The target was a HAD family phosphatase from Puniceicoccales.

Target sequence: MSSNSFQAIQAVIFDMDGLLLDTERLFMAAYQQAANELGLDFPEELYQSMIGHRADSSQQILRDGIAVGEHADEIIDAARRYYYTAIETKGIPLRPGVEETIEYCEREGLPMAVATSTHKALALIKLKHVGLLDRFTAVVSGDEVEHGKPAPDIYLAAGKLLDIDITRCVVLEDSPPGLKAARAAGALAIFIPDLLPDSDDTRAIAKHVYYSLNDFLEAFKKGRVGVK

Starting minibinder sequence: MNMTKEELKEKVDEILKEAEEALKKAYAGNSDELKEEWDELSNVFLRYLMGYAIQNPGKEDRDFALKLFNILMKYDKKVRS

Co-folded model of the target and the binder:
């Protein structure tokens, strides 16, 4: 008899980019600004087609695009500069509901960790900059594990650092590889979609889908996310 | 235009000098004002360091950024003690 829904949740593990940090909308705005300077449109759908791809694949998607193709390298270079300038002058915004979710976990005595594909140096700098670093018990970065998402390594490492059975952890993720990693680790995988909508695949992997951290938090407070 | 490694080192030295002066003021027990001043100073630097690390993805440049970050964190621990 399966009784996974009866276990009390003992920790919350967060992905970073796209879940805590609104890096995708910041980068999308940078691409749109770069294209607009050339008199071109850069629709959201074009950016969405790039999400989840390696940098070289994303570059090829742009080069194959009819509206922007011959300017692709120009747009990529300018977008990177605009993104970096925005980071330096304004920083990275938080996704909605982050502060409220973290405050709740602190009040309830739930330890928290970050598990991110980003390299250690940048992950620590980003988390300190947004005032979140000291609020987490652990930060596991992509260069600290042998196999990245969708392999379970990063979430198993997070559970070990928390000294909590990973099967009693909620994982909050915005990406299919991250959801697969969480499920493979045995965690309670929760999908919070960012720019891309949920799909049959993500719904099949995730225990629950919430369309914001505030929606997750409401369900969590009511005991709907992990039961005894 | 990106900051060079030399410019980042100079900026770190400026921030740490200001932090040291702030620590001298706070030894009289006003730790909340010290924390706010430190948070403002360090946050400006973290944005520059973040921009540097994003723009320079090589292992050596990331190690350099981590080194500067760790220096800043030593003072952060002093301020919050």
């Amino acid at each position: 008899m399966s009784s996974n829904s009866f276990q009390a949740i003992q920790a919350v593990i967060f992905d970073m980019d796209g879940l805590l940090l609104d890096t995708e909308r910041l980068f999308m705005a940078a691409y749109q600004q770069a294209a607009n300077e050339l008199g071109l449109d850069f629709p959201e759908e074009l950016y969405q087609s790039m999400i989840g791809h390696r940098a070289d694949s994303s570059q090829q998607i742009l080069r194959d695009g009819i509206a922007v193709g011959e300017h692709a390298d120009e747009i990529i270079d300018a977008a990177r500069r605009y993104y970096y300038t925005a980071i330096e002058t304004k920083g990275i915004p938080l996704r909605p509901g982050v502060e409220e979710t973290i405050e709740y976990c602190e009040r309830e005595g739930l330890p928290m960790a970050v598990a991110t594909s980003t390299h250690k140096a940048l992950a620590l700098i980003k988390l300190k900059h947004v005032g979140l670093l000291d609020r987490f018990t652990a930060v596991v970065s992509g260069d600290e594990v042998e196999h990245g998402k969708p392999a379970p390594d990063i979430y198993l490492a997070a559970g070990k650092l928390l000294d909590i059975d990973i099967t009693r952890c909620v994982v909050l993720e915005d990406s299919p590889p991250g959801l697969k990693a969480a499920r493979a680790a045995g965690a309670l995988a929760i999908f919070i979609p960012d720019l891309l909508p949920d799909s049959d695949d993500t719904r099949a992997i995730a225990k629950h889908v919430y369309y914001s951290l505030n929606d997750f938090l409401e369900a969590f407070k009511k005991g709907r996310v992990g039961v005894k | 235009m990106n900051m060079t490694k030399e410019e980042l080192k100079e900026k770190v030295d400026e921030i740490l000098k200001e932090a040291e002066e702030a620590l001298k003021k706070a030894y009289a027990g006003n730790s909340d004002e010290l924390k706010e001043e430190w948070d403002e100073l360090s946050n400006v630097f973290l944005r520059y360091l973040m921009g540097y690390a994003i723009q320079n993805p090589g292992k050596e440049d990331r190690d350099f950024a981590l080194k500067l970050f760790n220096i800043l964190m030593k003072y952060d621990k002093k301020v919050r003690s």

Every structure and binding outcome described here is a computed prediction, not a measurement.

## Step 1: A53L+F69Y

Mutating the binder with A53L+F69Y left computed binding about the same, so the starting sequence remained the working design. A53 had only grazed target L122, whereas the longer leucine packed against target H119, A121 and L122. Tyrosine at 69 kept target I125 and K128 but lost target L124 and L133. Either both mutations were tolerated or their effects cancelled.

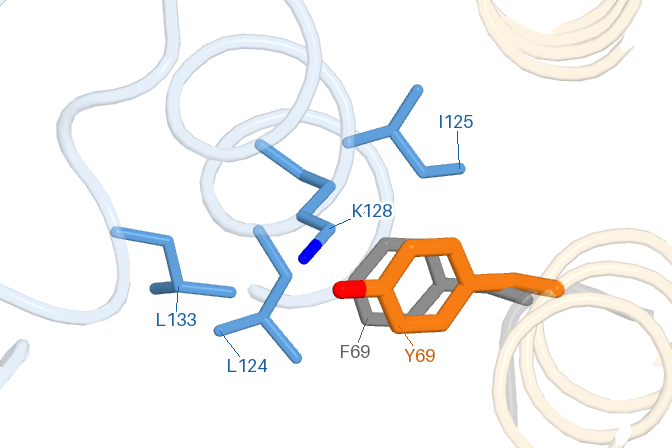
F69Y beside target L124, I125, K128 and L133, with the old side chain gray, the new one orange and target residues blue. Dashes in these pictures mark polar contacts in a single prediction; a bond that most other predictions lack is treated as absent in the text.

## Step 2: A65G+R80A

With A65G+R80A, computed binding went down sharply. Binder A65 had lightly touched target I125, and binder R80 had sat near the like charge of target K128. The variant could not be placed reliably, so there were no new contacts to interpret. Glycine may have destabilized the binder's third helix, which held both mutations.

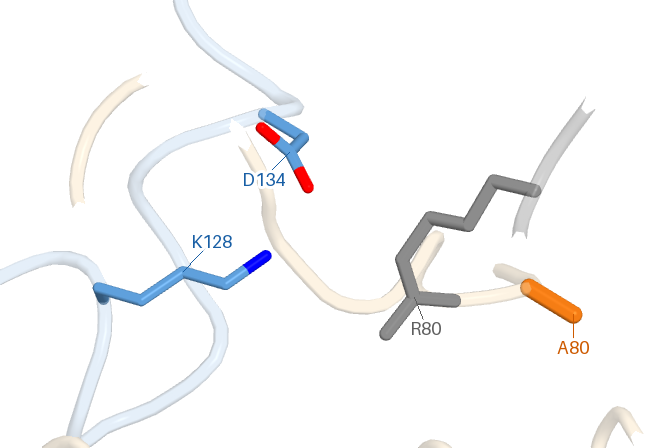
Binder R80A, overlaid on the earlier design's pose, near target K128 and D134.

## Step 3: A65H+L66F

The A65H+L66F variant was a poorer predicted binder. Histidine only brushed target H119, A121 and I125, while phenylalanine kept the leucine's contact with target A121 and added target L124. These contacts did not explain the decline, though a bulky polar ring may have been awkward where alanine had fitted.

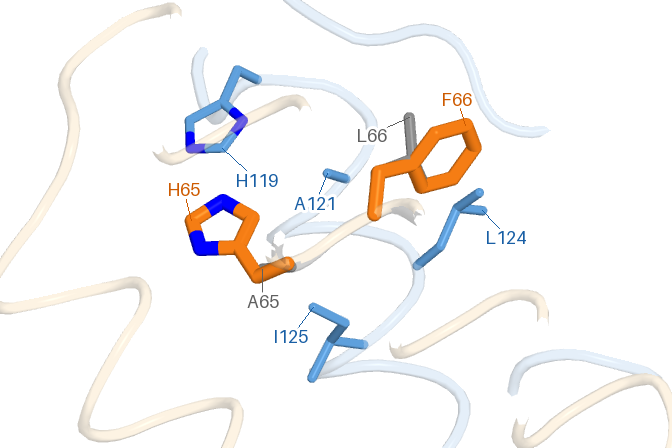
L66F and A65H with target H119, A121, L124 and I125.

## Step 4: L46Q+Q55Y+L66W

L46Q+Q55Y+L66W gave a far poorer predicted binder. In the working design, L46 had rested against target K128 and H129, Q55 against target Y84, and L66 against target A121. No dependable complex emerged for the variant. Making a hydrophobic contact polar could have hurt, as could crowding by either new ring.

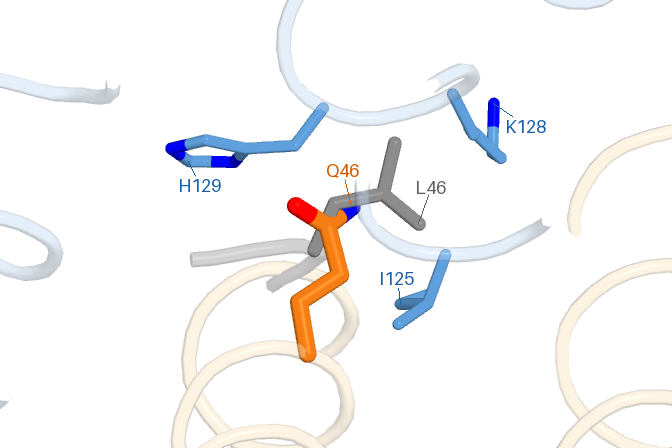
L46Q beside target I125, K128 and H129.

## Step 5: R47A+F69L

Computed binding went down with R47A+F69L. R47 had hydrogen-bonded to the backbone of target E88 and packed against target E88 and H129, which alanine could scarcely reach. Leucine at 69 kept the phenylalanine's partners except target L133. Either smaller side chain could have been responsible.

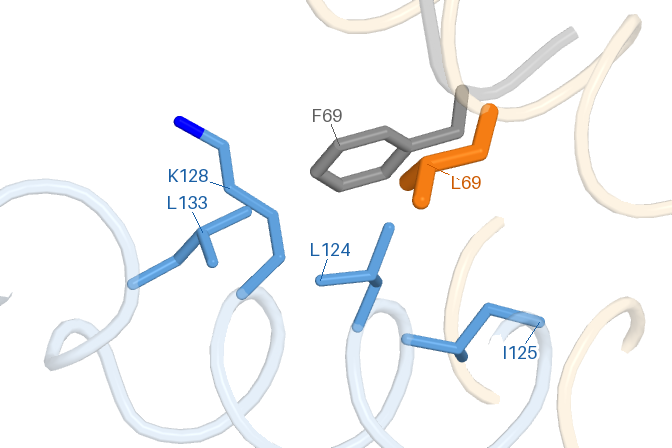
F69L among target L124, I125, K128 and L133.

## Step 6: Q55H+A65M

Q55H+A65M made the design a poorer predicted binder. Histidine lay against target Y84, as glutamine had, and methionine traded a glancing contact with target I125 for one with target A121. Binder I54 also lost target L122, suggesting that the second helix sat a little differently.

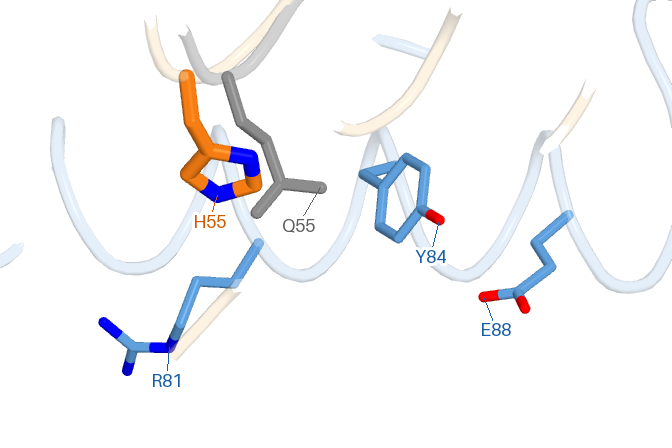
Q55H near target R81, Y84 and E88.

## Step 7: Q55L+P57D

Q55L+P57D gave a better predicted binder, which became the working design. At the end of the binder's second helix, position 55 switched from target Y84 to target R80 and R81, whose long aliphatic stems can accommodate a leucine. In the adjoining loop, proline had made no lasting contact, but aspartate packed against target R80 and formed a salt bridge with it. Packing and charge pairing may both have helped.

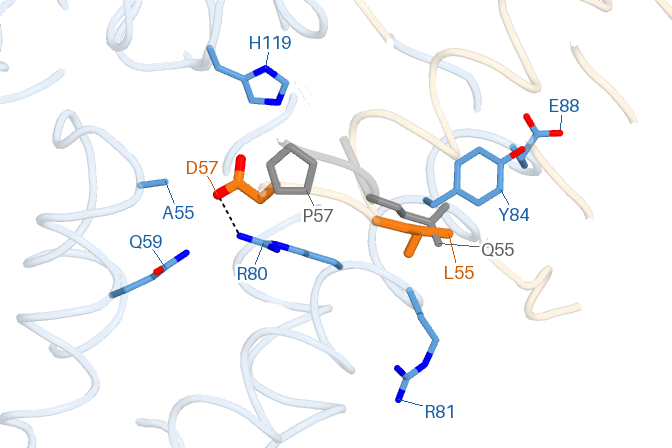
Q55L and P57D with target residues including R80, R81 and Y84.

## Step 8: D13K+N56Y

With D13K+N56Y, computed binding went up, and both mutations were carried forward. Neither position, in the first helix and the loop respectively, contacted the target steadily before or after, so the effect was probably indirect. Binder L55 gained a backbone hydrogen bond with target R80, and binder R62 gained a salt bridge with target D143. Meanwhile, binder M50 lost target K126, and binder D57 stopped packing against target R80 but kept its salt bridge.

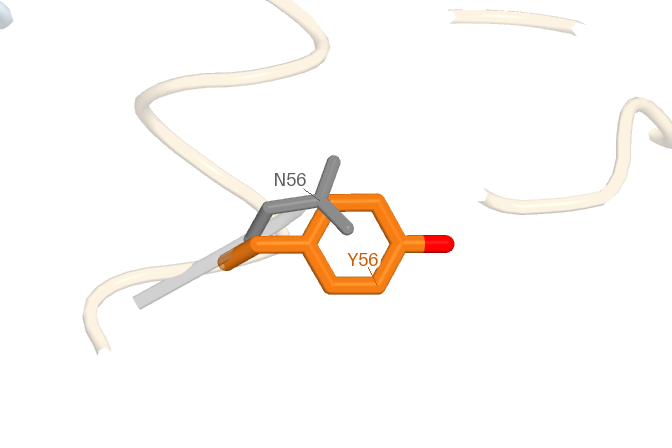
N56Y, with no target residue close enough to be drawn.

## Step 9: V44K+R62K

V44K+R62K made no clear difference to computed binding and was not kept. Position 44 had no stable target partner as either residue. Lysine at 62 still packed against target H119 but lost the arginine's packing and salt bridge with target D143, suggesting that this bridge was dispensable.

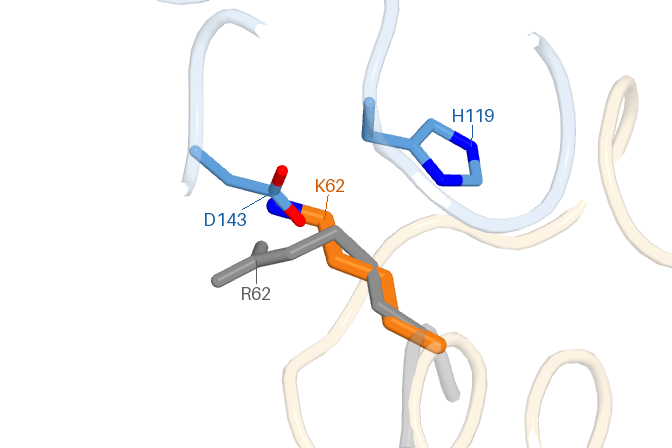
R62K beside target H119 and D143.

## Step 10: R62M+F69E

R62M+F69E produced a much poorer predicted binder. Methionine kept target H119 and lost target D143, as lysine had, but also removed the positive charge. Glutamate at 69 retained only target I125, losing target L124, K128 and L133. A carboxylate in this largely hydrophobic patch was a likely cost, although it was not tested alone.

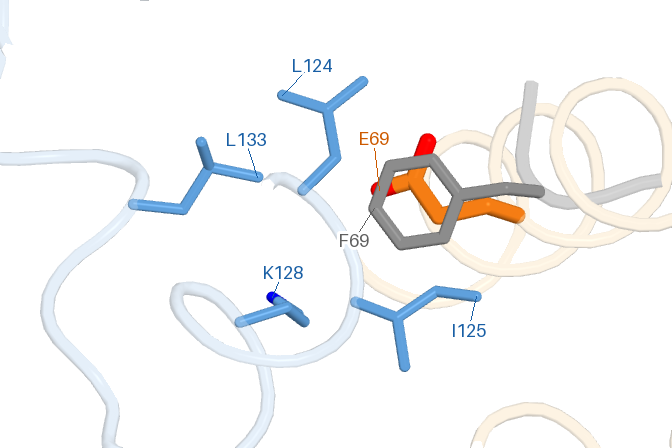
F69E among target L124, I125, K128 and L133.

## Step 11: A53F+L55F

After A53F+L55F, computed binding went down. F53 packed against target H119 and L122 but lacked the alanine's backbone hydrogen bond with target H119. F55 added target Y84 but lost the backbone hydrogen bond with target R80, which also lost its salt bridge to binder D57. The rings seemed to gain packing at the expense of polar bonds, which need more exact geometry.

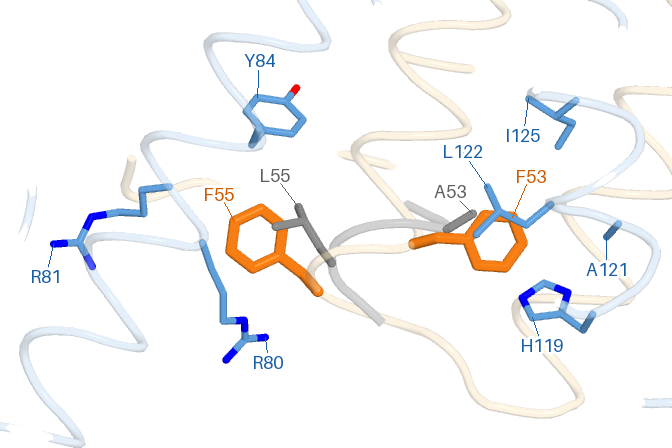
A53F and L55F with target residues including R80, Y84, H119 and L122.

## Step 12: Y56L+L66R+F69A

Y56L+L66R+F69A sent computed binding down steeply. Position 56 still made no steady contact. Arginine at 66 kept target K120 and exchanged target A121 for a salt bridge with target E144, while alanine at 69 reached only target I125. The bonds from binder L55 to target R80 and binder R62 to target D143 also disappeared. As in step 10, removing the ring at 69 was a plausible cause.

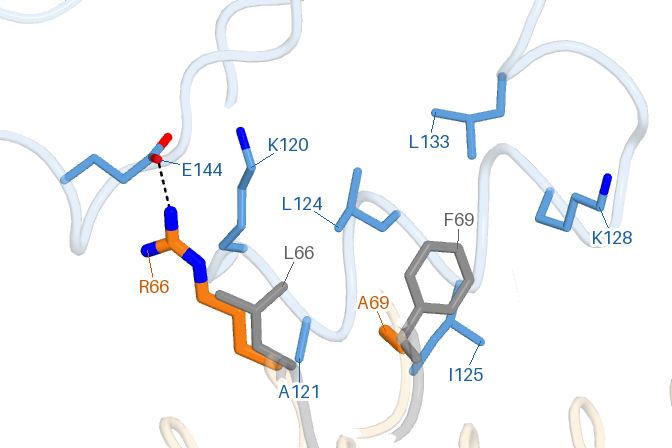
L66R and F69A with target residues including K120, A121, I125 and E144.

## Step 13: Y27E+W38F+L72F

The Y27E+W38F+L72F variant was a better predicted binder and took over as the working design. In the third helix, L72 had lacked a steady partner, whereas phenylalanine reached target K128. An aromatic face can lie along a lysine's hydrocarbon chain, which may explain the gain. Positions 27 and 38 had no lasting contacts before or after, but could have contributed through the binder's fold.

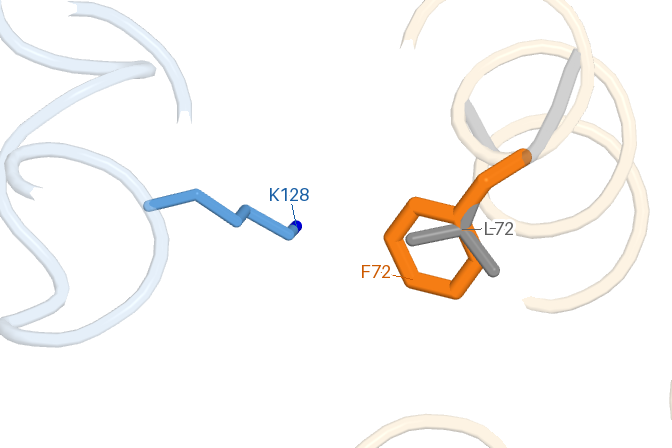
L72F beside target K128.

## Step 14: Y48L+G51W+L55D

Computed binding stayed about level with Y48L+G51W+L55D, leaving the working design unchanged. Position 48 lost a faint contact with target Y84, while tryptophan at 51 packed against that ring, which glycine had only skimmed. Aspartate at 55 gave up packing against target R80 and R81 but preserved the backbone hydrogen bond. Binder I54 gained its own backbone bond with target R80, so gains may have balanced losses.

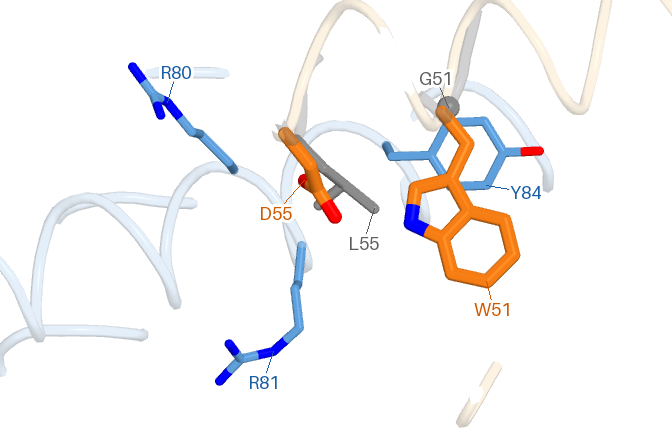
L55D and G51W near target R80, R81 and Y84.

## Step 15: L46Y+R62E+F69R

L46Y+R62E+F69R yielded a far poorer predicted binder. Its placement was too uncertain to interpret, but the old contacts suggested repulsion. R62 had paired with target D143, where glutamate would meet another acid, and F69 had covered the hydrophobic patch beside target K128, where arginine would meet another positive charge. Tyrosine at 46 might also have crowded that lysine.

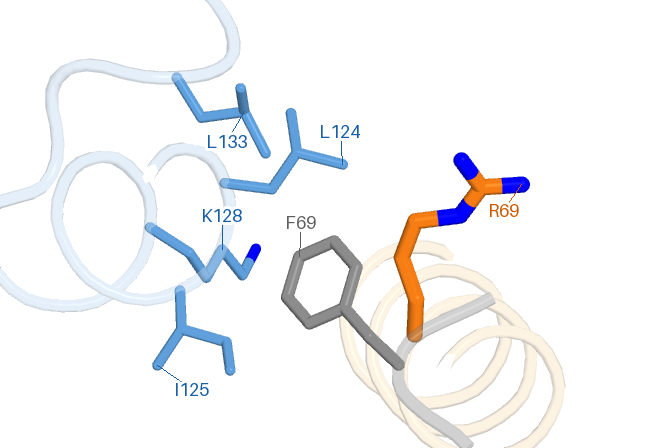
F69R, overlaid on the earlier design's pose, with target L124, I125, K128 and L133.

## Step 16: R47I+M50W+D76F

With R47I+M50W+D76F, computed binding went down by a large margin. Isoleucine lost the arginine's salt bridge with target E88 and its backbone hydrogen bond with target Y84. Phenylalanine at 76 replaced a salt bridge to target K128 with packing. Tryptophan kept the methionine's contacts with target I92, I125 and H129 and added target I87, L122 and K126. That wider contact apparently could not repay the lost polar bonds, or the ring was itself too large.

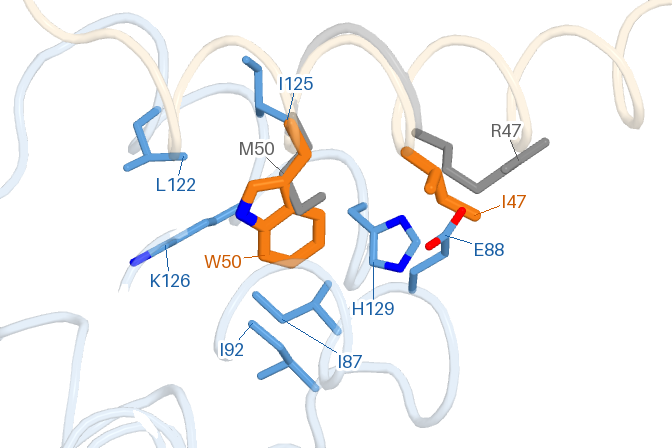
M50W and R47I with target residues including E88, I92, I125 and H129.

## Step 17: R47Q+R62K+L66F

R47Q+R62K+L66F gave a comparable predicted binder and was not adopted. Glutamine lost the salt bridge with target E88 but, unlike isoleucine, still packed against it and kept the backbone hydrogen bond with target Y84. This suggested that reach and hydrogen bonding mattered more than charge at 47. Lysine at 62 again lost target D143, and phenylalanine at 66 again added target L124. Its tolerance here cast suspicion on A65H in step 3, although the backgrounds differed.

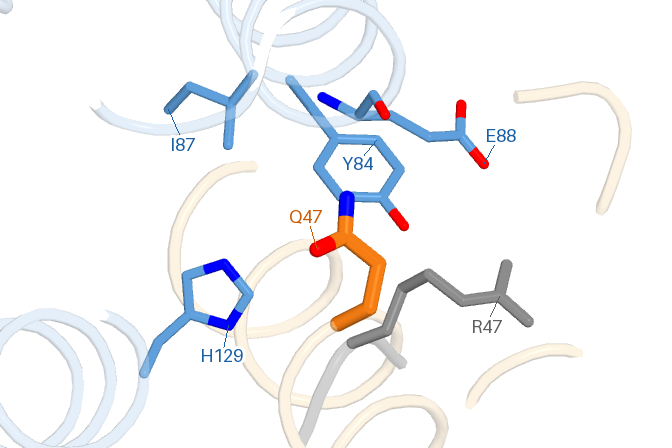
R47Q beside target Y84, I87, E88 and H129.

## Step 18: R47G+I54W+L55Q

R47G+I54W+L55Q resulted in a poorer predicted binder. Glycine lost the arginine's bonds and merely grazed target Y84. Tryptophan at 54 kept target R80 and Y83 and reached target F27, but let go of target Y84 and L122. Glutamine at 55 lost the leucine's packing and backbone hydrogen bond. Any of these changes could have loosened the second helix's hold.

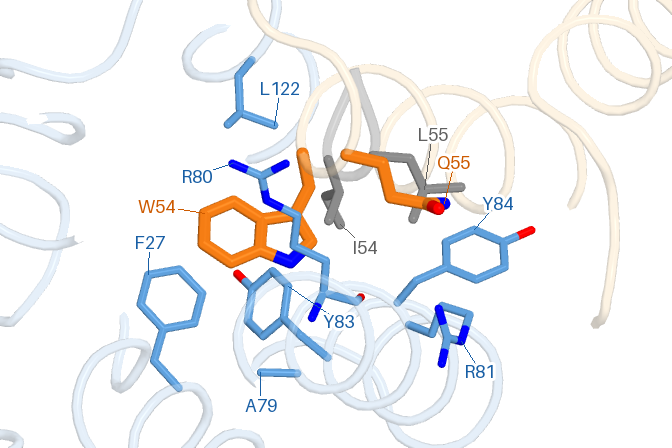
I54W and L55Q with target residues including F27, R80, Y83, Y84 and L122.

## The final design

The best design overall came from step 13. It carried D13K+Y27E+W38F+Q55L+N56Y+P57D+L72F and was a far better predicted binder than the start, with a confidently modelled interface.

Final sequence: MNMTKEELKEKVKEILKEAEEALKKAEAGNSDELKEEFDELSNVFLRYLMGYAILYDGKEDRDFALKLFNIFMKYDKKVRS

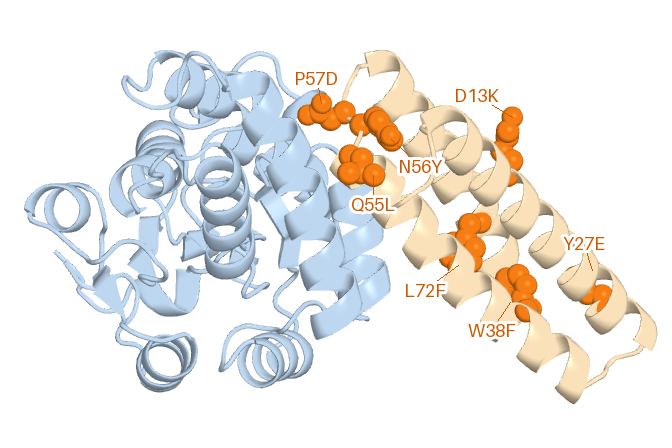
The whole final complex, with the target pale blue, the binder pale orange and side chains that differ from the start as orange spheres.

## What the predictions favored

Because mutations always came in groups, the preferences at single positions are inferences. On the binder's second helix, the predictions favored keeping medium-sized hydrophobic residues: L46 against target K128, L49 and M50 around target I125, and I54 against target Y83, Y84 and L122. Position 47 suited a long polar residue, arginine or glutamine, that could reach target E88. Near the helix's end, binder L55 and D57 offered target R80 both packing and an opposite charge.

On the third helix, they favored an aromatic ring at 69 over target I125 and K128, with binder F72, M73 and the acidic D76 gathered around that lysine. Position 62 accepted either arginine or lysine beside target H119, and position 66 leucine or phenylalanine beside target A121.

The predictions argued against charged or small residues at binder position 69, replacing binder A65, and short or nonpolar residues at 47. They also disfavored bulky rings along the second helix when the added packing came with lost hydrogen bonds and salt bridges.